The target was a bacterial DUF7660 domain-containing protein, and the sequence used may represent only one of its domains.

Target sequence: MREPHELLKEVTDEESFLLFVKSLIADREPHEGKVADGADSTDGWASNSISGFLKGAVAWAEDSDFGNCQDPELKENSWKQFAVFLYCGKVYE

The site was largely helical, taking in target His5, Leu8 and Lys9 near the N-terminus, Asp63, Cys69 and Gln70 further along, and Val84 and Tyr87 toward the far end. Target loops added residues such as Asp71, Tyr92 and Glu93. The binder was a nanobody.

Starting sequence: QLQLVESGGGLVQAGGSMRLSCAASRNIDNALVGWHRQAPGKQRELVAKILDKKTNYADSVKGRFTISRDNTKNTVYLQMNSLKVEDTAVYYCAAFDLPDADSYWGQGTQVTVSS

At the outset, the binder's Asn30 (CDR1), Leu51 (CDR2), Phe96 and Leu98 (both CDR3) gathered around target Gln70, while its Leu32 and Lys49 lay against target Tyr92. All structures and outcomes here came from computation, and none from experiment. Each round made one substitution in the running best and was compared with it.

The first round, Ala101Asn in CDR3, was predicted to be damaging. Alanine had rested on target Leu8, and asparagine kept that contact while also reaching target Lys9. The binder's Asp102 gained a hydrogen bond to target His5 as well, so the contacts did not explain the loss.

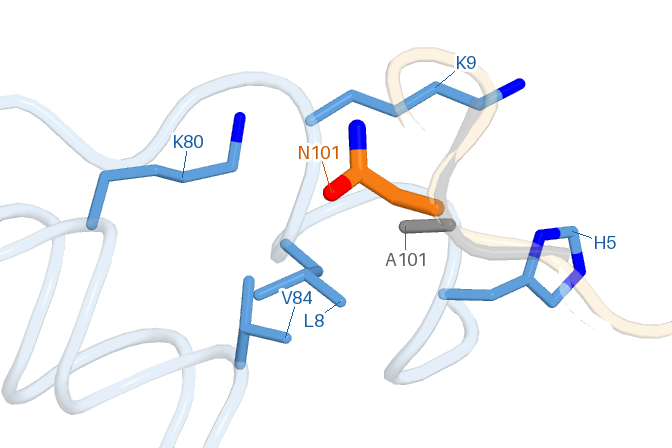
Ala101Asn, with the old side chain in gray, the new one in orange, and target His5, Leu8, Lys9, Lys80 and Val84 in blue. Here and below, any dashes link polar atoms that lie close in one sampled model; the discussion ignores those that don't recur across predictions.

Leu32Asn, in CDR1, was predicted to be tolerated, with no clear change. The polar amide lay against target Tyr92 as the hydrophobic leucine had, suggesting that this contact did not require a nonpolar side chain. The running best kept its leucine.

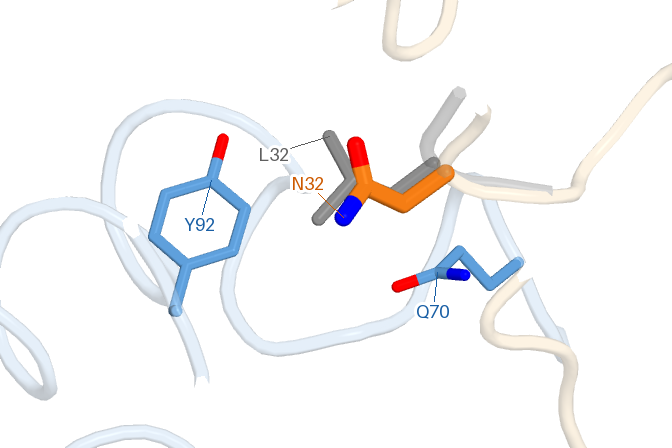
Leu32Asn beside target Gln70 and Tyr92.

Ser103Asp, in CDR3, brought a predicted gain and was carried forward. Serine had made no consistent contact, whereas aspartate formed a hydrogen bond to target Tyr87. A carboxylate is a good acceptor for a tyrosine hydroxyl, which may account for the benefit. The backbone of binder Pro99 also picked up a hydrogen bond to target Lys80.

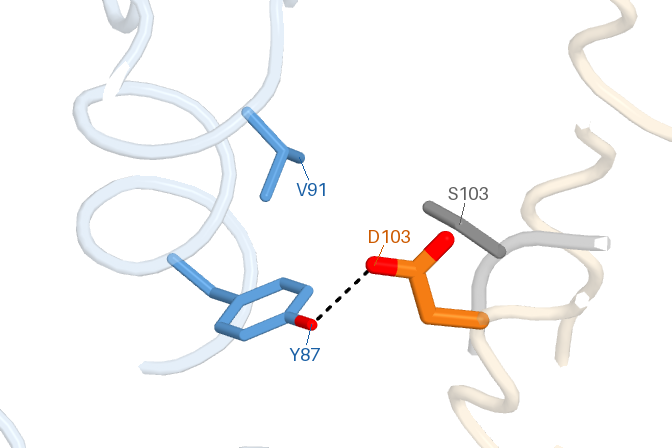
Ser103Asp with target Tyr87 and Val91.

With Pro99Asn, also in CDR3, the design was far inferior by the score. Asparagine only grazed target Asp71, the backbone hydrogen bond to target Lys80 disappeared, and binder Phe96 lost its own backbone bond to target Gln70. Proline restricts backbone rotation, so it may have held the loop in a shape that suited the site.

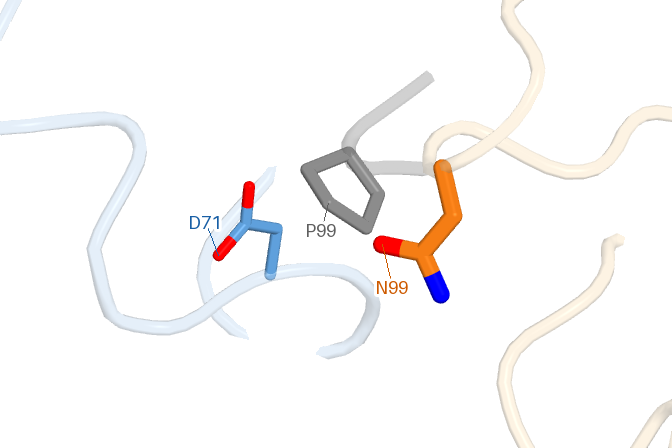
Pro99Asn next to target Asp71.

Asn30Ser, in CDR1, left the score about level and was not retained. Like asparagine, serine sat against target Gln70 and hydrogen-bonded to it through the binder's backbone. The side-chain amide therefore seemed dispensable.

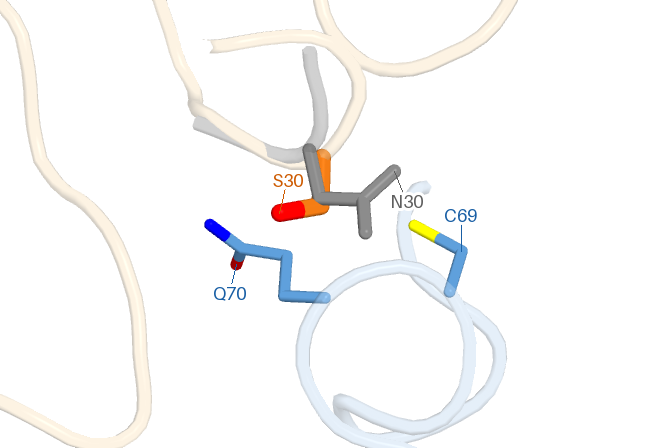
Asn30Ser near target Cys69 and Gln70.

The next round, Ala101Thr in CDR3, was predicted to be advantageous and gave a new running best. Threonine preserved alanine's contact with target Leu8 and added hydrogen bonds to the backbone of target His5 and Lys9, although binder Leu98 left target Asp71. Binder Asp102 bonded to target His5, but that had also happened with Asn101 and was evidently not enough alone. The likelier benefit was threonine's compact pairing of a methyl group for packing with a hydroxyl for hydrogen bonding.

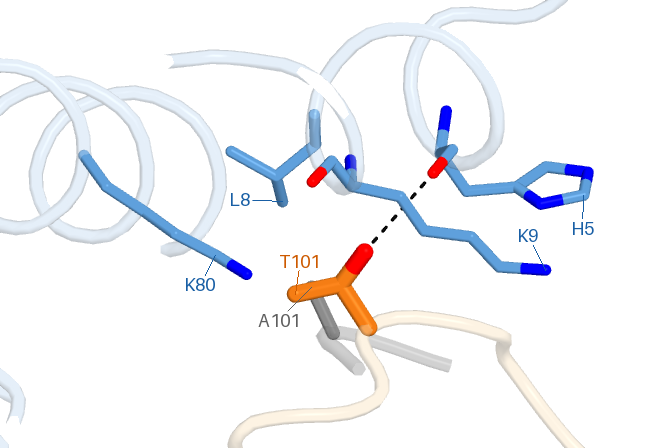
Ala101Thr among target His5, Leu8, Lys9 and Lys80.

Asn30Met, in CDR1, made the nanobody less likely to bind, by the model. Its backbone bond to target Gln70 survived, but the side chain moved from that residue to target Cys69, with which binder Leu51 lost contact. The longer methionine may have crowded its neighbor.

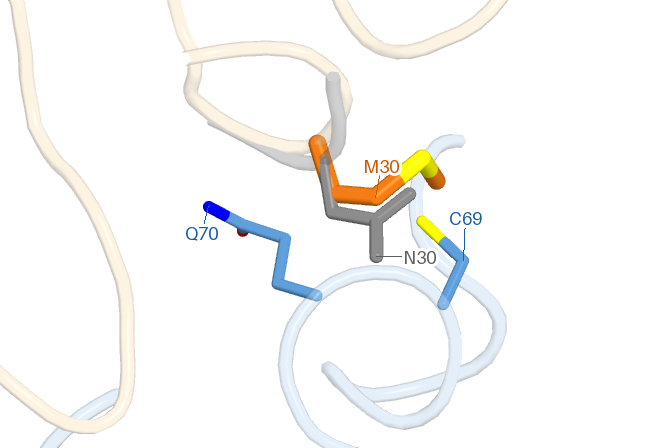
Asn30Met alongside target Cys69 and Gln70.

A CDR3 substitution, Thr101Arg, produced a large predicted loss. Arginine still hydrogen-bonded to the target backbone and spread over target Leu8, Lys9 and Val84, but it brought a positive charge close to target Lys80. The hydrogen bonds from binder Pro99 to that lysine and from binder Asp102 to target His5 both vanished. Repulsion and bulk probably outweighed the broader contact.

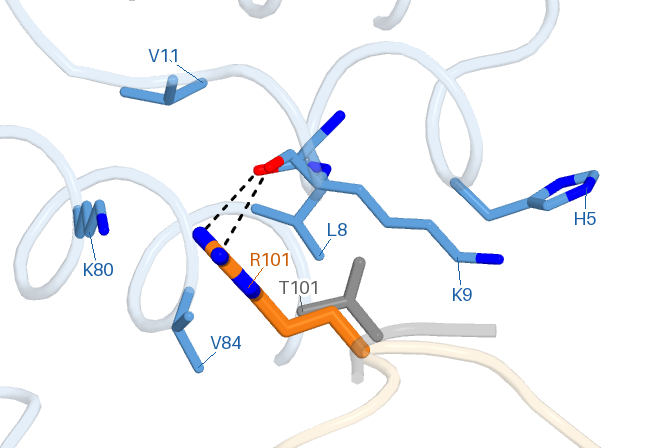
Thr101Arg with target His5, Leu8, Lys9, Lys80 and Val84.

The Leu51Tyr variant, altered in CDR2, was expected to be a much weaker binder. Leucine had nestled among target Asp63, Ser64, Cys69, Gln70 and Tyr92. Of these, tyrosine touched only Cys69, hydrogen-bonding to its backbone. Nearby contacts rearranged, with binder Lys49 giving up its packing against target Tyr92 and forming a salt bridge to target Asp63. The rigid ring apparently could not fit where leucine had.

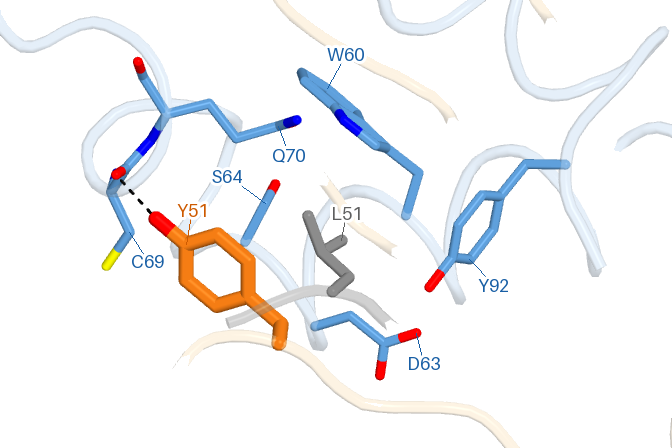
Leu51Tyr amid target Trp60, Asp63, Ser64, Cys69, Gln70 and Tyr92.

Asp100Asn, in CDR3, was inferior by the score. Both residues merely brushed target Lys9, and binder Leu98 regained target Asp71, so the contacts offered no clear cause. Removing a negative charge near the lysine may have cost some longer-range attraction.

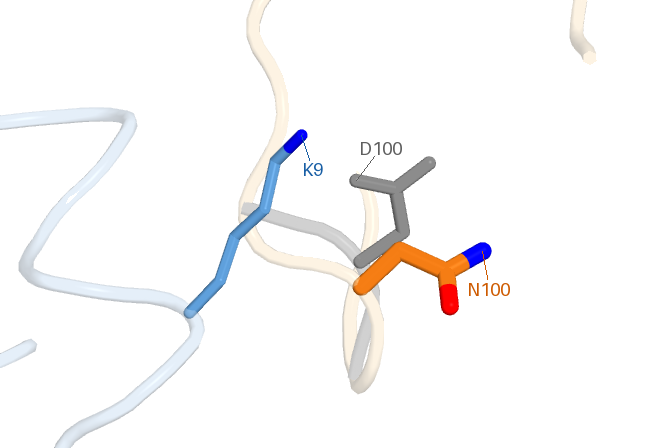
Asp100Asn beside target Lys9.

Phe96Val, in CDR3, was predicted to be severely damaging. Phenylalanine had covered target Val84 and Tyr87 while its backbone bonded to target Gln70. With valine, the model could not place the nanobody reliably, leaving no new contacts to interpret. The aromatic ring plausibly served as an anchor that valine was too short to replace.

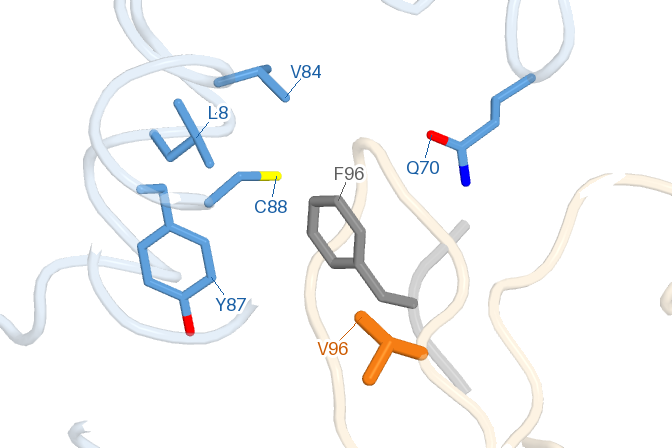
Phe96Val with target Leu8, Gln70, Val84, Tyr87 and Cys88.

After Pro99Tyr in CDR3, the model rated binding much less likely. Tyrosine stayed against target Asp71 and added a hydrogen bond to it, but lacked proline's bond to target Lys80. Binder Phe96 lost its hold on target Gln70 and Val84, and binder Thr101 came off target Leu8. The local hydrogen bond seemed poor compensation for disturbing the rest of the loop.

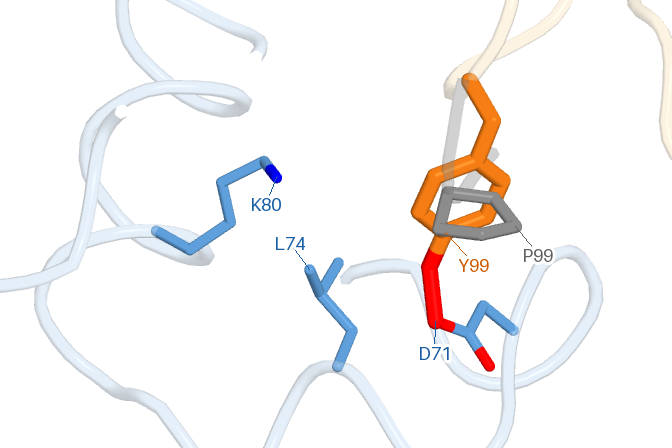
Pro99Tyr near target Asp71, Leu74 and Lys80.

Asp103Lys reversed a charge in CDR3 and was a predicted loss. Lysine exchanged aspartate's hydrogen bond and packing with target Tyr87 for a bond to the backbone of target Val91 and a salt bridge with target Glu93. Meanwhile binder Phe96 lost target Val84, and binder Pro99 lost target Lys80. Salt bridges carry a desolvation cost, and this one apparently did not repay what was given up.

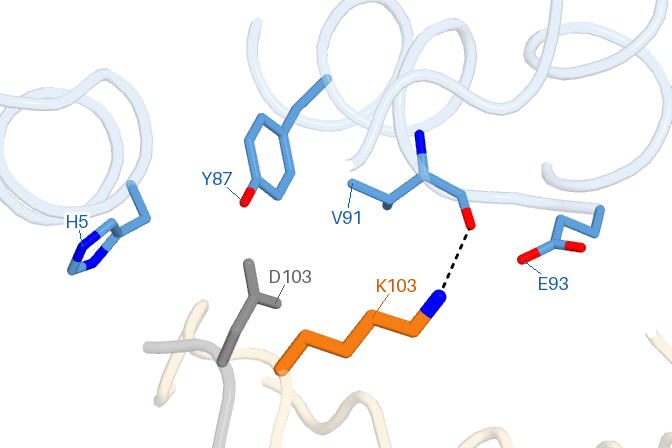
Asp103Lys among target His5, Tyr87, Val91 and Glu93.

Pro99Leu, in CDR3, scored as far inferior. Leucine found no lasting partner where proline had engaged target Asp71 and Lys80, and binder Asp103 no longer lay against target Tyr87. Polar, aromatic and aliphatic replacements had now all fared badly, pointing to proline's backbone constraint as the likely requirement.

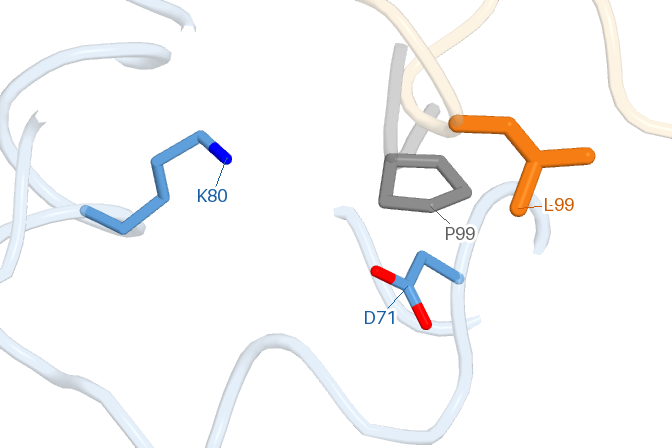
Pro99Leu alongside target Asp71 and Lys80.

Thr101Gly removed a CDR3 side chain and was expected to weaken binding. Glycine only skimmed target His5, Leu8 and Tyr87, without threonine's hydrogen bonds to the target backbone or its packing. This supported the inference that the threonine side chain itself was useful.

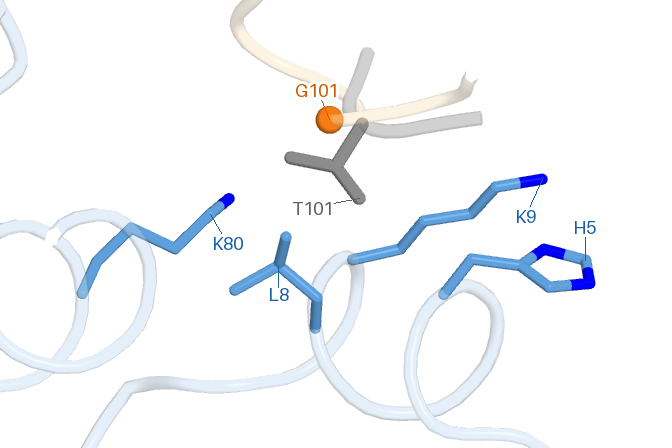
Thr101Gly with target His5, Leu8, Lys9 and Lys80.

In CDR1, Asn30Tyr was predicted to be damaging. Tyrosine kept asparagine's interactions with target Gln70 and extended to target Cys69, so no missing contact explained the result. Taken with methionine and serine, it suggested that the position accepted small polar residues more readily than bulky ones.

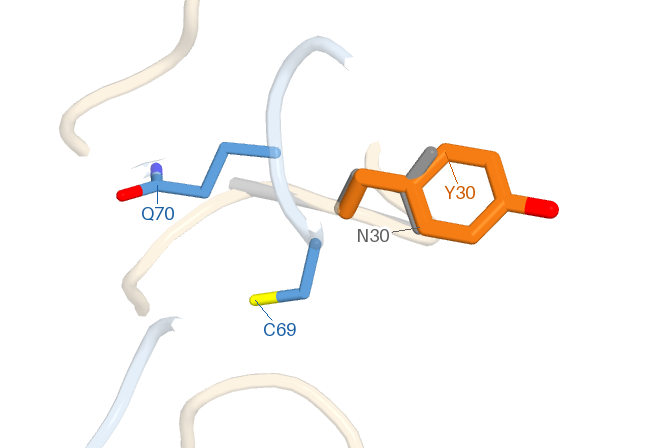
Asn30Tyr next to target Cys69 and Gln70.

Asp52Pro, in CDR2, was superior by the score and joined the running best. Proline settled against target Cys69, which aspartate had hardly reached, and binder Lys49 gained a hydrogen bond to target Tyr92. In exchange, binder Leu51 left that cysteine, and binder Asn30 and Pro99 lost their backbone bonds to target Gln70 and Lys80, respectively. A nonpolar ring probably suited the cysteine better than a carboxylate did, and it may also have steadied the loop.

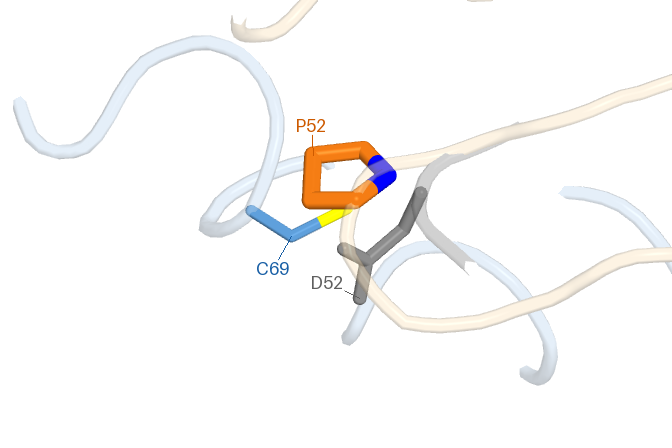
Asp52Pro beside target Cys69.

The best design overall combined Ser103Asp, Ala101Thr and Asp52Pro. It was far superior to the start by the score, and its interface was predicted with confidence.

Final sequence: QLQLVESGGGLVQAGGSMRLSCAASRNIDNALVGWHRQAPGKQRELVAKILPKKTNYADSVKGRFTISRDNTKNTVYLQMNSLKVEDTAVYYCAAFDLPDTDDYWGQGTQVTVSS

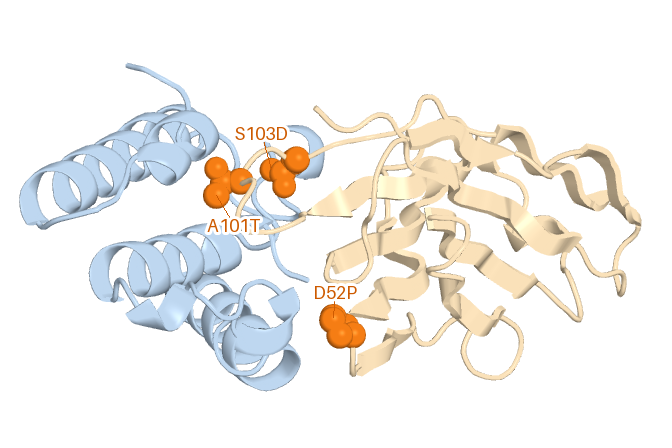
The whole final complex, with the target in pale blue, the binder in pale orange, and the side chains that differ from the start as orange spheres.

Against this target, the predictions favored a CDR3 with a hydrophobic center: aromatic Phe96 on target Val84 and Tyr87, Leu98 on target Gln70 and Val84, and Pro99 probably maintaining the loop's shape. Around that center they favored short polar or acidic side chains. Binder Thr101 bonded to the backbone of the target's N-terminal helix, Asp102 paired with target His5 and Lys9, Asp103 bonded to target Tyr87, and position 100 did better as aspartate than as asparagine. In CDR2, compact nonpolar Leu51 and Pro52 suited the surface around target Asp63, Cys69 and Gln70, while Lys49 held target Tyr92 and Glu93. CDR1 was more permissive, accepting serine at position 30 or asparagine at position 32.

The predictions disfavored bulky side chains at binder positions 30 and 51, shrinking Phe96 to valine, replacing Pro99, stripping position 101 to glycine, and placing long, positively charged residues at 101 or 103. An added hydrogen bond or salt bridge was no guarantee of a predicted gain, and had to be weighed against what the neighboring residues lost.